# Reading the interface between a minibinder and a globin

The binder covers a mostly helical surface of a globin from an unclassified Phenylobacterium, a patch of aromatic, aliphatic and polar side chains that extends into neighboring loops. The binder itself has 68 residues and two helices.

Target sequence: MSDLVAQSLEAVAEKVGDPGSRIYARLFAAFPDMEPLFWRDASGSIRGEMLAVAFQCLLDLDGAYAENFIRAERLNHDGFGVDPVAFQSFFPIVMETCREILADDWTGEMQTAWDQRLRRIAALTLGGA

Starting binder: MSRVERLMEQYIELNEELSEELKEIRKDPSITEEEKKEAADVLGRLFSLLTRIMRELMAEEAAEEAAQ

All structures and binding effects here are computed estimates that have not been tested experimentally. Each trial mutates the template, meaning the best binder so far, and mutations carry forward only where stated.

## Around target F80 and R40

Trial 1 combines E16Q, R45M and F47D. Binder E16 grazes target L75, R45 contacts target I46 and the R40 backbone, and F47 rests on target N76 and F80. Is the predicted association less stable? Yes, far less. D47 hydrogen-bonds to target N76 but leaves F80, and M45 loses the backbone bond. Replacing aromatic packing with a charge is probably costly, though no mutation is isolated.

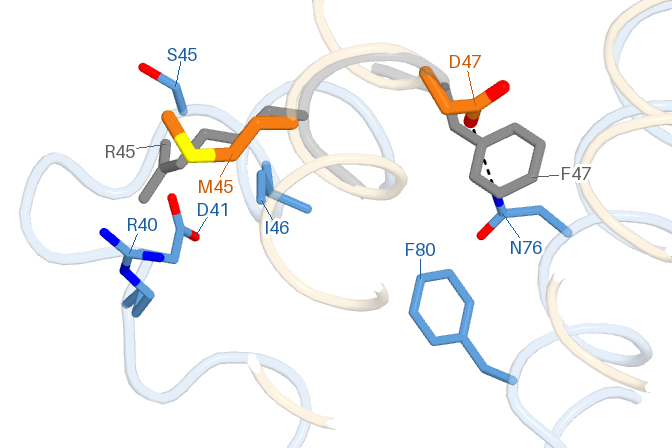
R45M and F47D, with old side chains gray, new ones orange, and target residues including R40, I46, N76 and F80 blue. The close-ups each come from a single predicted structure, whose polar contacts are dashed; the text counts only contacts that most of the models share.

Trial 2 makes K23P, R26M and E38T. Binder K23 and E38 form salt bridges with target D78 and R40, respectively, while R26 contacts target G79 and F80. Predicted gain, loss, or wash? A large loss. The binder cannot be placed reliably, so its new contacts are unknown. Proline may disrupt the first helix.

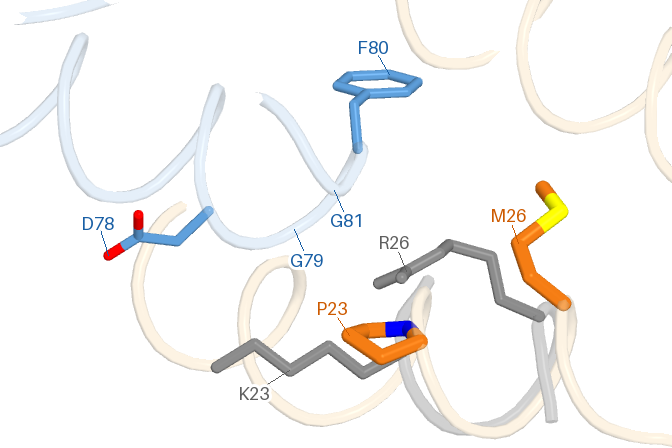
K23P and R26M beside target D78, G79, F80 and G81.

Trial 3 pairs A40I with M58V. Binder A40 touches target F80, and M58 lies against target Y65 and F69. What is the modeled effect on binding? Positive, and both mutations enter the template. I40 reaches target L37 as well as F80, while V58 keeps both aromatic partners. The larger isoleucine plausibly fills hydrophobic space that alanine leaves open.

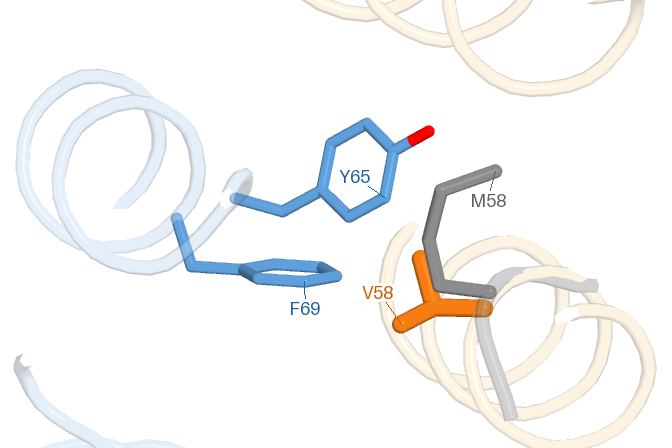
M58V beside target Y65 and F69.

Trial 4 makes E38Q, where the glutamate touches target W39 and pairs with target R40. Should this count as a predicted downgrade from the template? No, it is essentially a lateral move. Q38 has no lasting target contact, which suggests that the salt bridge contributes little, perhaps because water competes for both charges.

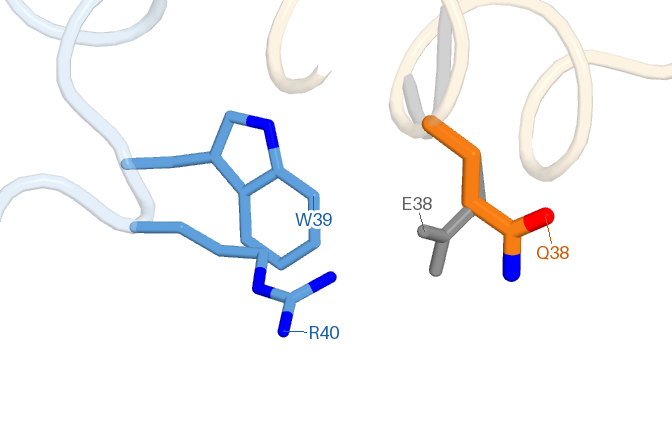
E38Q near target W39 and R40.

## Along the target helix from N68 to F80

Trial 5 makes S19G, where the serine hydrogen-bonds to the backbone of target L75 and G79. Is this expected to strengthen the binder's hold? Yes, and G19 joins the template. Glycine only brushes those residues, so the contacts do not explain the gain. Having no side chain here may let the helices settle together more comfortably.

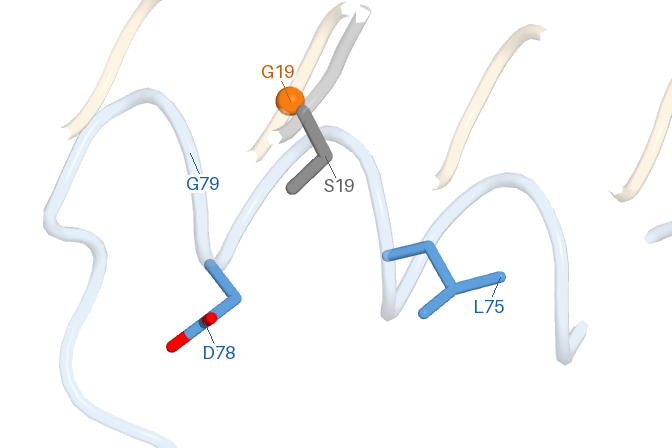
S19G opposite target L75, D78 and G79.

Trial 6 combines I12N and D41N. Binder I12 sits against target N68, R71 and A72, while binder D41 touches target W39 and forms a salt bridge with R40. Does the modeled complex become less stable? Yes, much less. N12 hydrogen-bonds to target N68 but leaves the other two, and N41 merely touches target R40. The new bonds apparently cannot repay the lost packing and charge pairing.

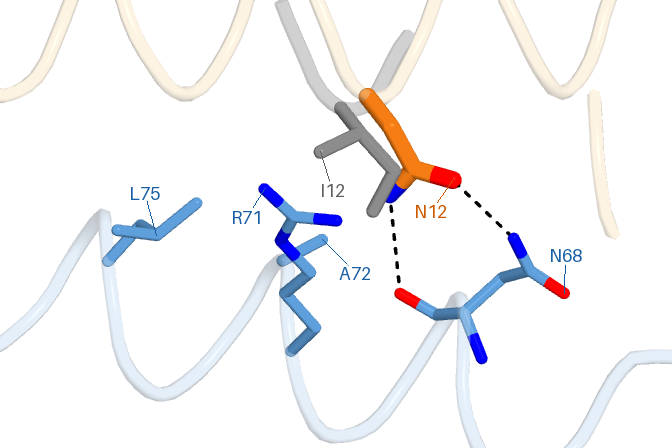
I12N among target N68, R71, A72 and L75.

Trial 7 makes V4M and N15F. Binder V4 touches target Y65, and N15 touches target A72 and hydrogen-bonds to N76. A quick check on the prediction: gain, loss, or wash? A heavy loss. M4 keeps its partner, while F15 meets target A72, L75 and N76 without the hydrogen bond. The ring may be too bulky here, although V4M could share the blame.

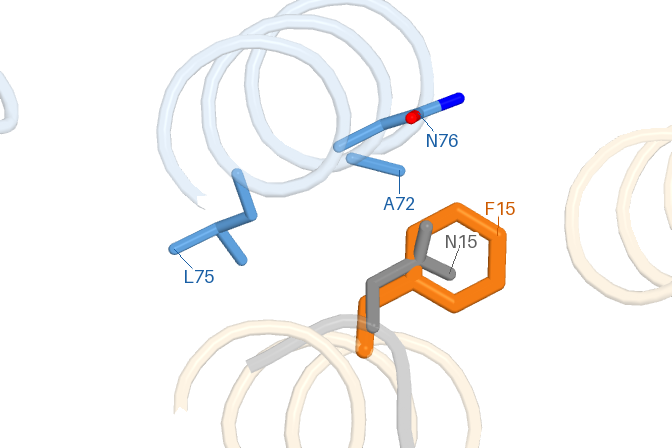
N15F facing target A72, L75 and N76.

Trial 8 makes G19N, at the glycine that skims target L75 and G79. How is binding predicted to respond? Negatively. N19 hydrogen-bonds to target D78 and the L75 backbone, but binder N15 loses its bond to target N76. Both serine and asparagine trail glycine, suggesting that room matters more here than hydrogen bonding.

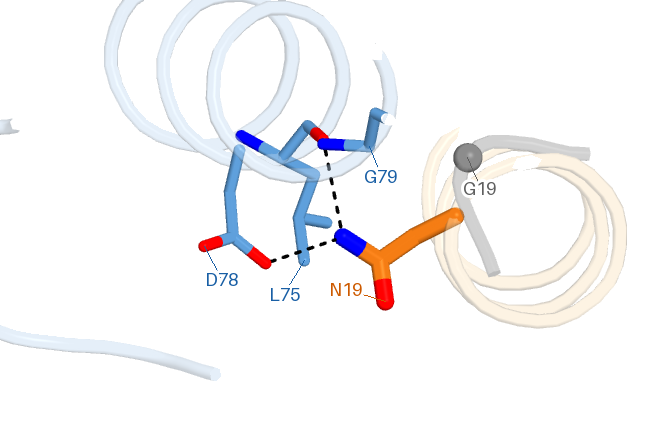
G19N opposite target L75, D78 and G79.

## Where the binder's second helix lies

Trial 9 makes K37F. Binder K37 leans on target W39 and hydrogen-bonds to it through its own backbone. Is this variant a computed downgrade? Yes. F37 contacts target P36 and W39, but that bond disappears, as does the one from binder R45 to the target R40 backbone. The ring may shift how the helix meets this loop.

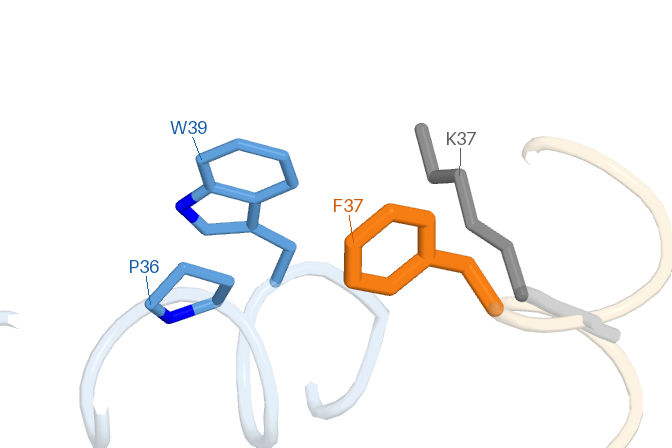
K37F beside target P36 and W39.

Trial 10 makes I40A, where the isoleucine spans target L37 and F80. Does the modeled grip strengthen? No, it weakens. A40 retains only target F80, and several links to the target's W39–R40 loop vanish. This single reversal isolates the value of I40, which probably helps seat the helix by reaching target L37.

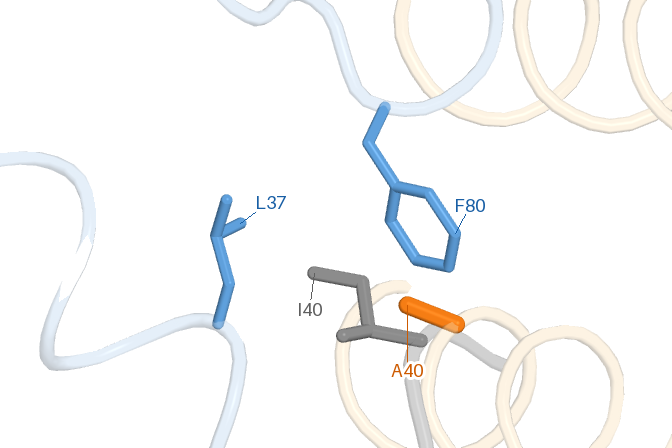
I40A beside target L37 and F80.

Trial 11 combines F47Q, T51H and V58F. Binder F47 contacts target N76 and F80, T51 meets target E49, and V58 meets target Y65 and F69. Is the prediction a gain, a loss, or a wash? A large loss. No trustworthy bound arrangement emerges. Lost aromatic packing and crowding by two larger residues are both possible causes.

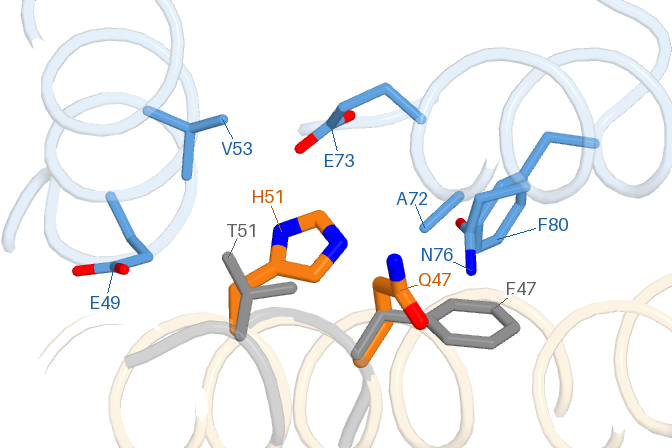
T51H and F47Q with target E49, V53, N76 and F80.

## From target Y65 across to F80

Trial 12 makes E5Q, where the glutamate rests on target Y65. What is the expected effect on binding? Neutral, so the template keeps E5. Q5 makes the same contact, suggesting that it does not depend on charge.

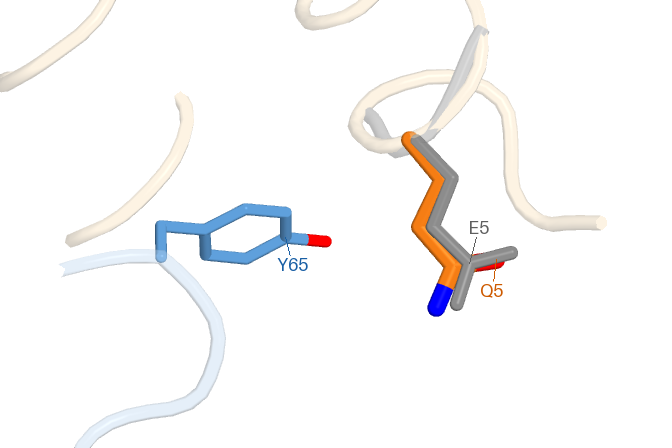
E5Q next to target Y65.

Trial 13 makes M8Y, where the methionine nestles among target Y65, N68 and F69. Is the association predicted to lose stability? Yes, a great deal. Y8 keeps those partners and adds a hydrogen bond to the target F69 backbone, but binder Y11, I12 and N15 each lose packing. The rigid ring probably displaces a helix that flexible methionine lets lie close.

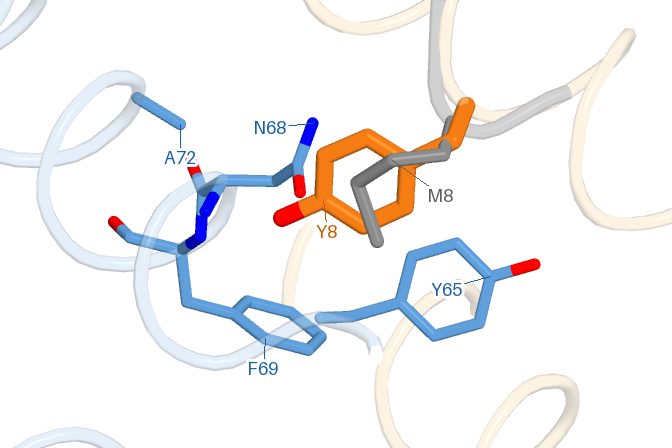
M8Y among target Y65, N68, F69 and A72.

Trial 14 makes N15S, I40A and L43A. Binder N15 contacts target A72 and N76, I40 contacts target L37 and F80, and L43 grazes that same F80. Gain, loss, or wash in the model? A loss. S15 lacks the bond to target N76, A40 misses target L37, and A43 still grazes F80. Since I40A is harmful alone, the other mutations are hard to judge.

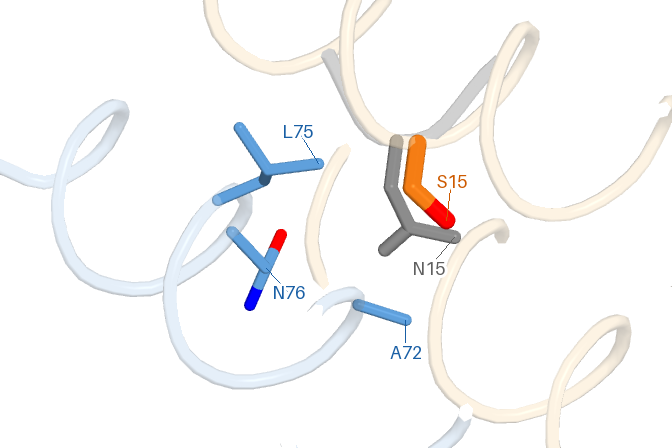
N15S facing target A72, L75 and N76.

Trial 15 makes L22Q, where the leucine covers target G79 and F80. What is the predicted effect on binding? Strongly negative. Q22 touches the same residues, but binder N15 loses target A72 and N76. Burying a polar amide against this nonpolar patch likely costs its bonds to water without replacing them.

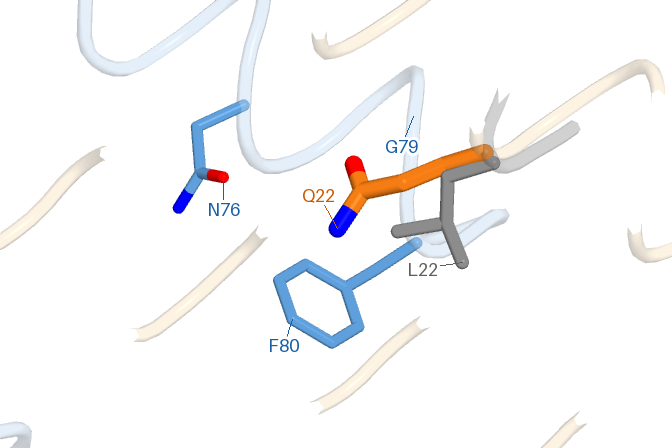
L22Q near target N76, G79 and F80.

Trial 16 combines I12V, E16D and G44N. Binder I12 contacts target N68, R71 and A72, E16 touches target L75, and G44 scarcely reaches target I46 and F80. Should we expect a downgrade? No, a predicted upgrade, and all three enter the template. V12 gives up target A72, and D16 keeps L75. N44 packs against target I46 and F80 and hydrogen-bonds to the L37 backbone. Filling that gap is a plausible explanation, but none of these mutations is tested alone.

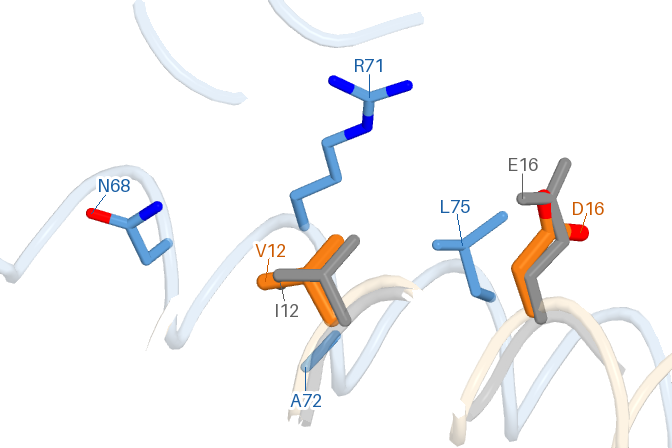
I12V and E16D along target N68, R71, A72 and L75.

Trial 17 makes E5Q, I31F and E56Q. Binder E5 touches target Y65, whereas E56 and the loop residue I31 have no persistent target partner. Does the predicted hold strengthen? No, it stays roughly where it was. Q5 retains its contact and the others gain none, consistent with an undisturbed interface.

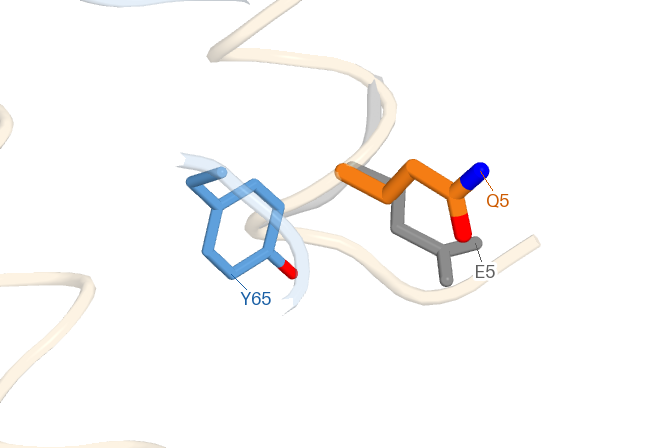
E5Q beside target Y65.

Trial 18 pairs N15Y with E38D. Binder N15 touches target A72 and hydrogen-bonds to N76, while E38 contacts target W39 and R40. Is the computed association less stable? Yes, by a wide margin. Y15 keeps its neighbors but loses the hydrogen bond, and D38 keeps the salt bridge but leaves target W39. As with N15F, a ring may fit poorly, though a second mutation again clouds the cause.

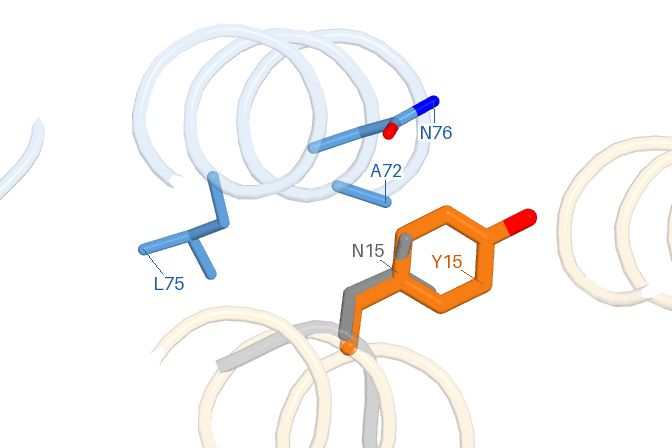
N15Y facing target A72, L75 and N76.

Trial 19 makes Y11W and M54F. Both binder residues lie against target F69, and Y11 also touches target A72. Predicted gain, loss, or wash? A large loss. F54 stays on target F69, but W11 only skims its partners. The bulkier pair may crowd each other around the same target ring.

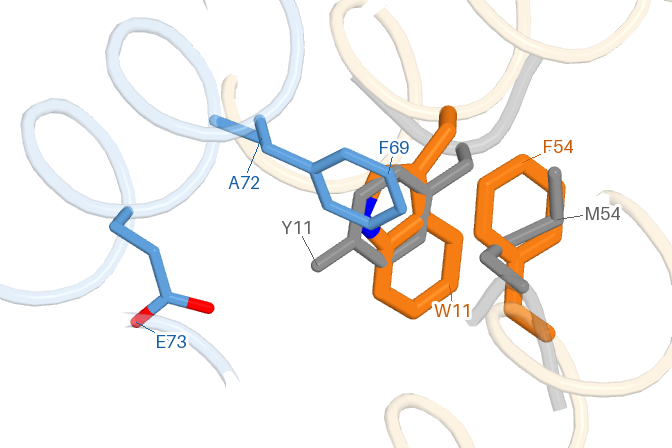
Y11W and M54F around target F69, A72 and E73.

## The interface as a whole

The best design comes from trial 16 and is predicted to bind far better than the start. It carries I12V, E16D, S19G, A40I, G44N and M58V.

Final binder: MSRVERLMEQYVELNDELGEELKEIRKDPSITEEEKKEAIDVLNRLFSLLTRIMRELVAEEAAEEAAQ

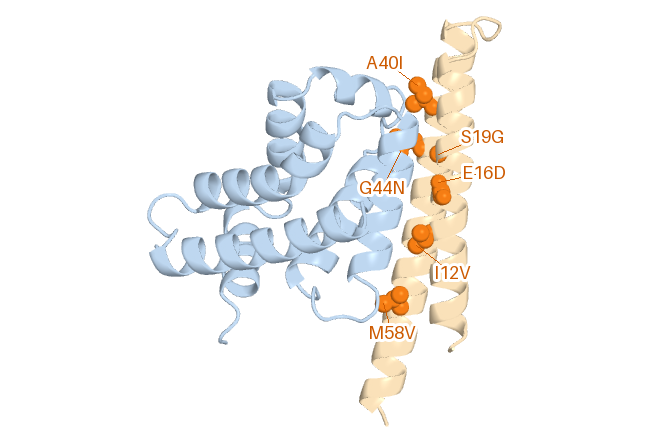
The final complex, with the target pale blue, the binder pale orange, and side chains that differ from the start as orange spheres.

The predictions favor nonpolar cover for two aromatic patches. Around target F80, single mutations support binder L22 and I40, with less direct evidence for F47. Around target Y65 and F69, they favor flexible M8, accompanied in the best design by Y11, V12, M54 and V58.

They also favor glycine at binder position 19 and lysine over phenylalanine at 37. Asparagines at 15 and 44 supply hydrogen bonds to target N76 and the L37 backbone, although their support comes from combined mutations. Binder K23, D41 and R55 form salt bridges whose individual worth is untested, while the charges at 5 and 38 appear dispensable.

The predictions argue against polar replacements in the hydrophobic patches, larger rings at binder position 8 and probably 11, 15 or 54, and new hydrogen bonds that come at the expense of neighboring packing.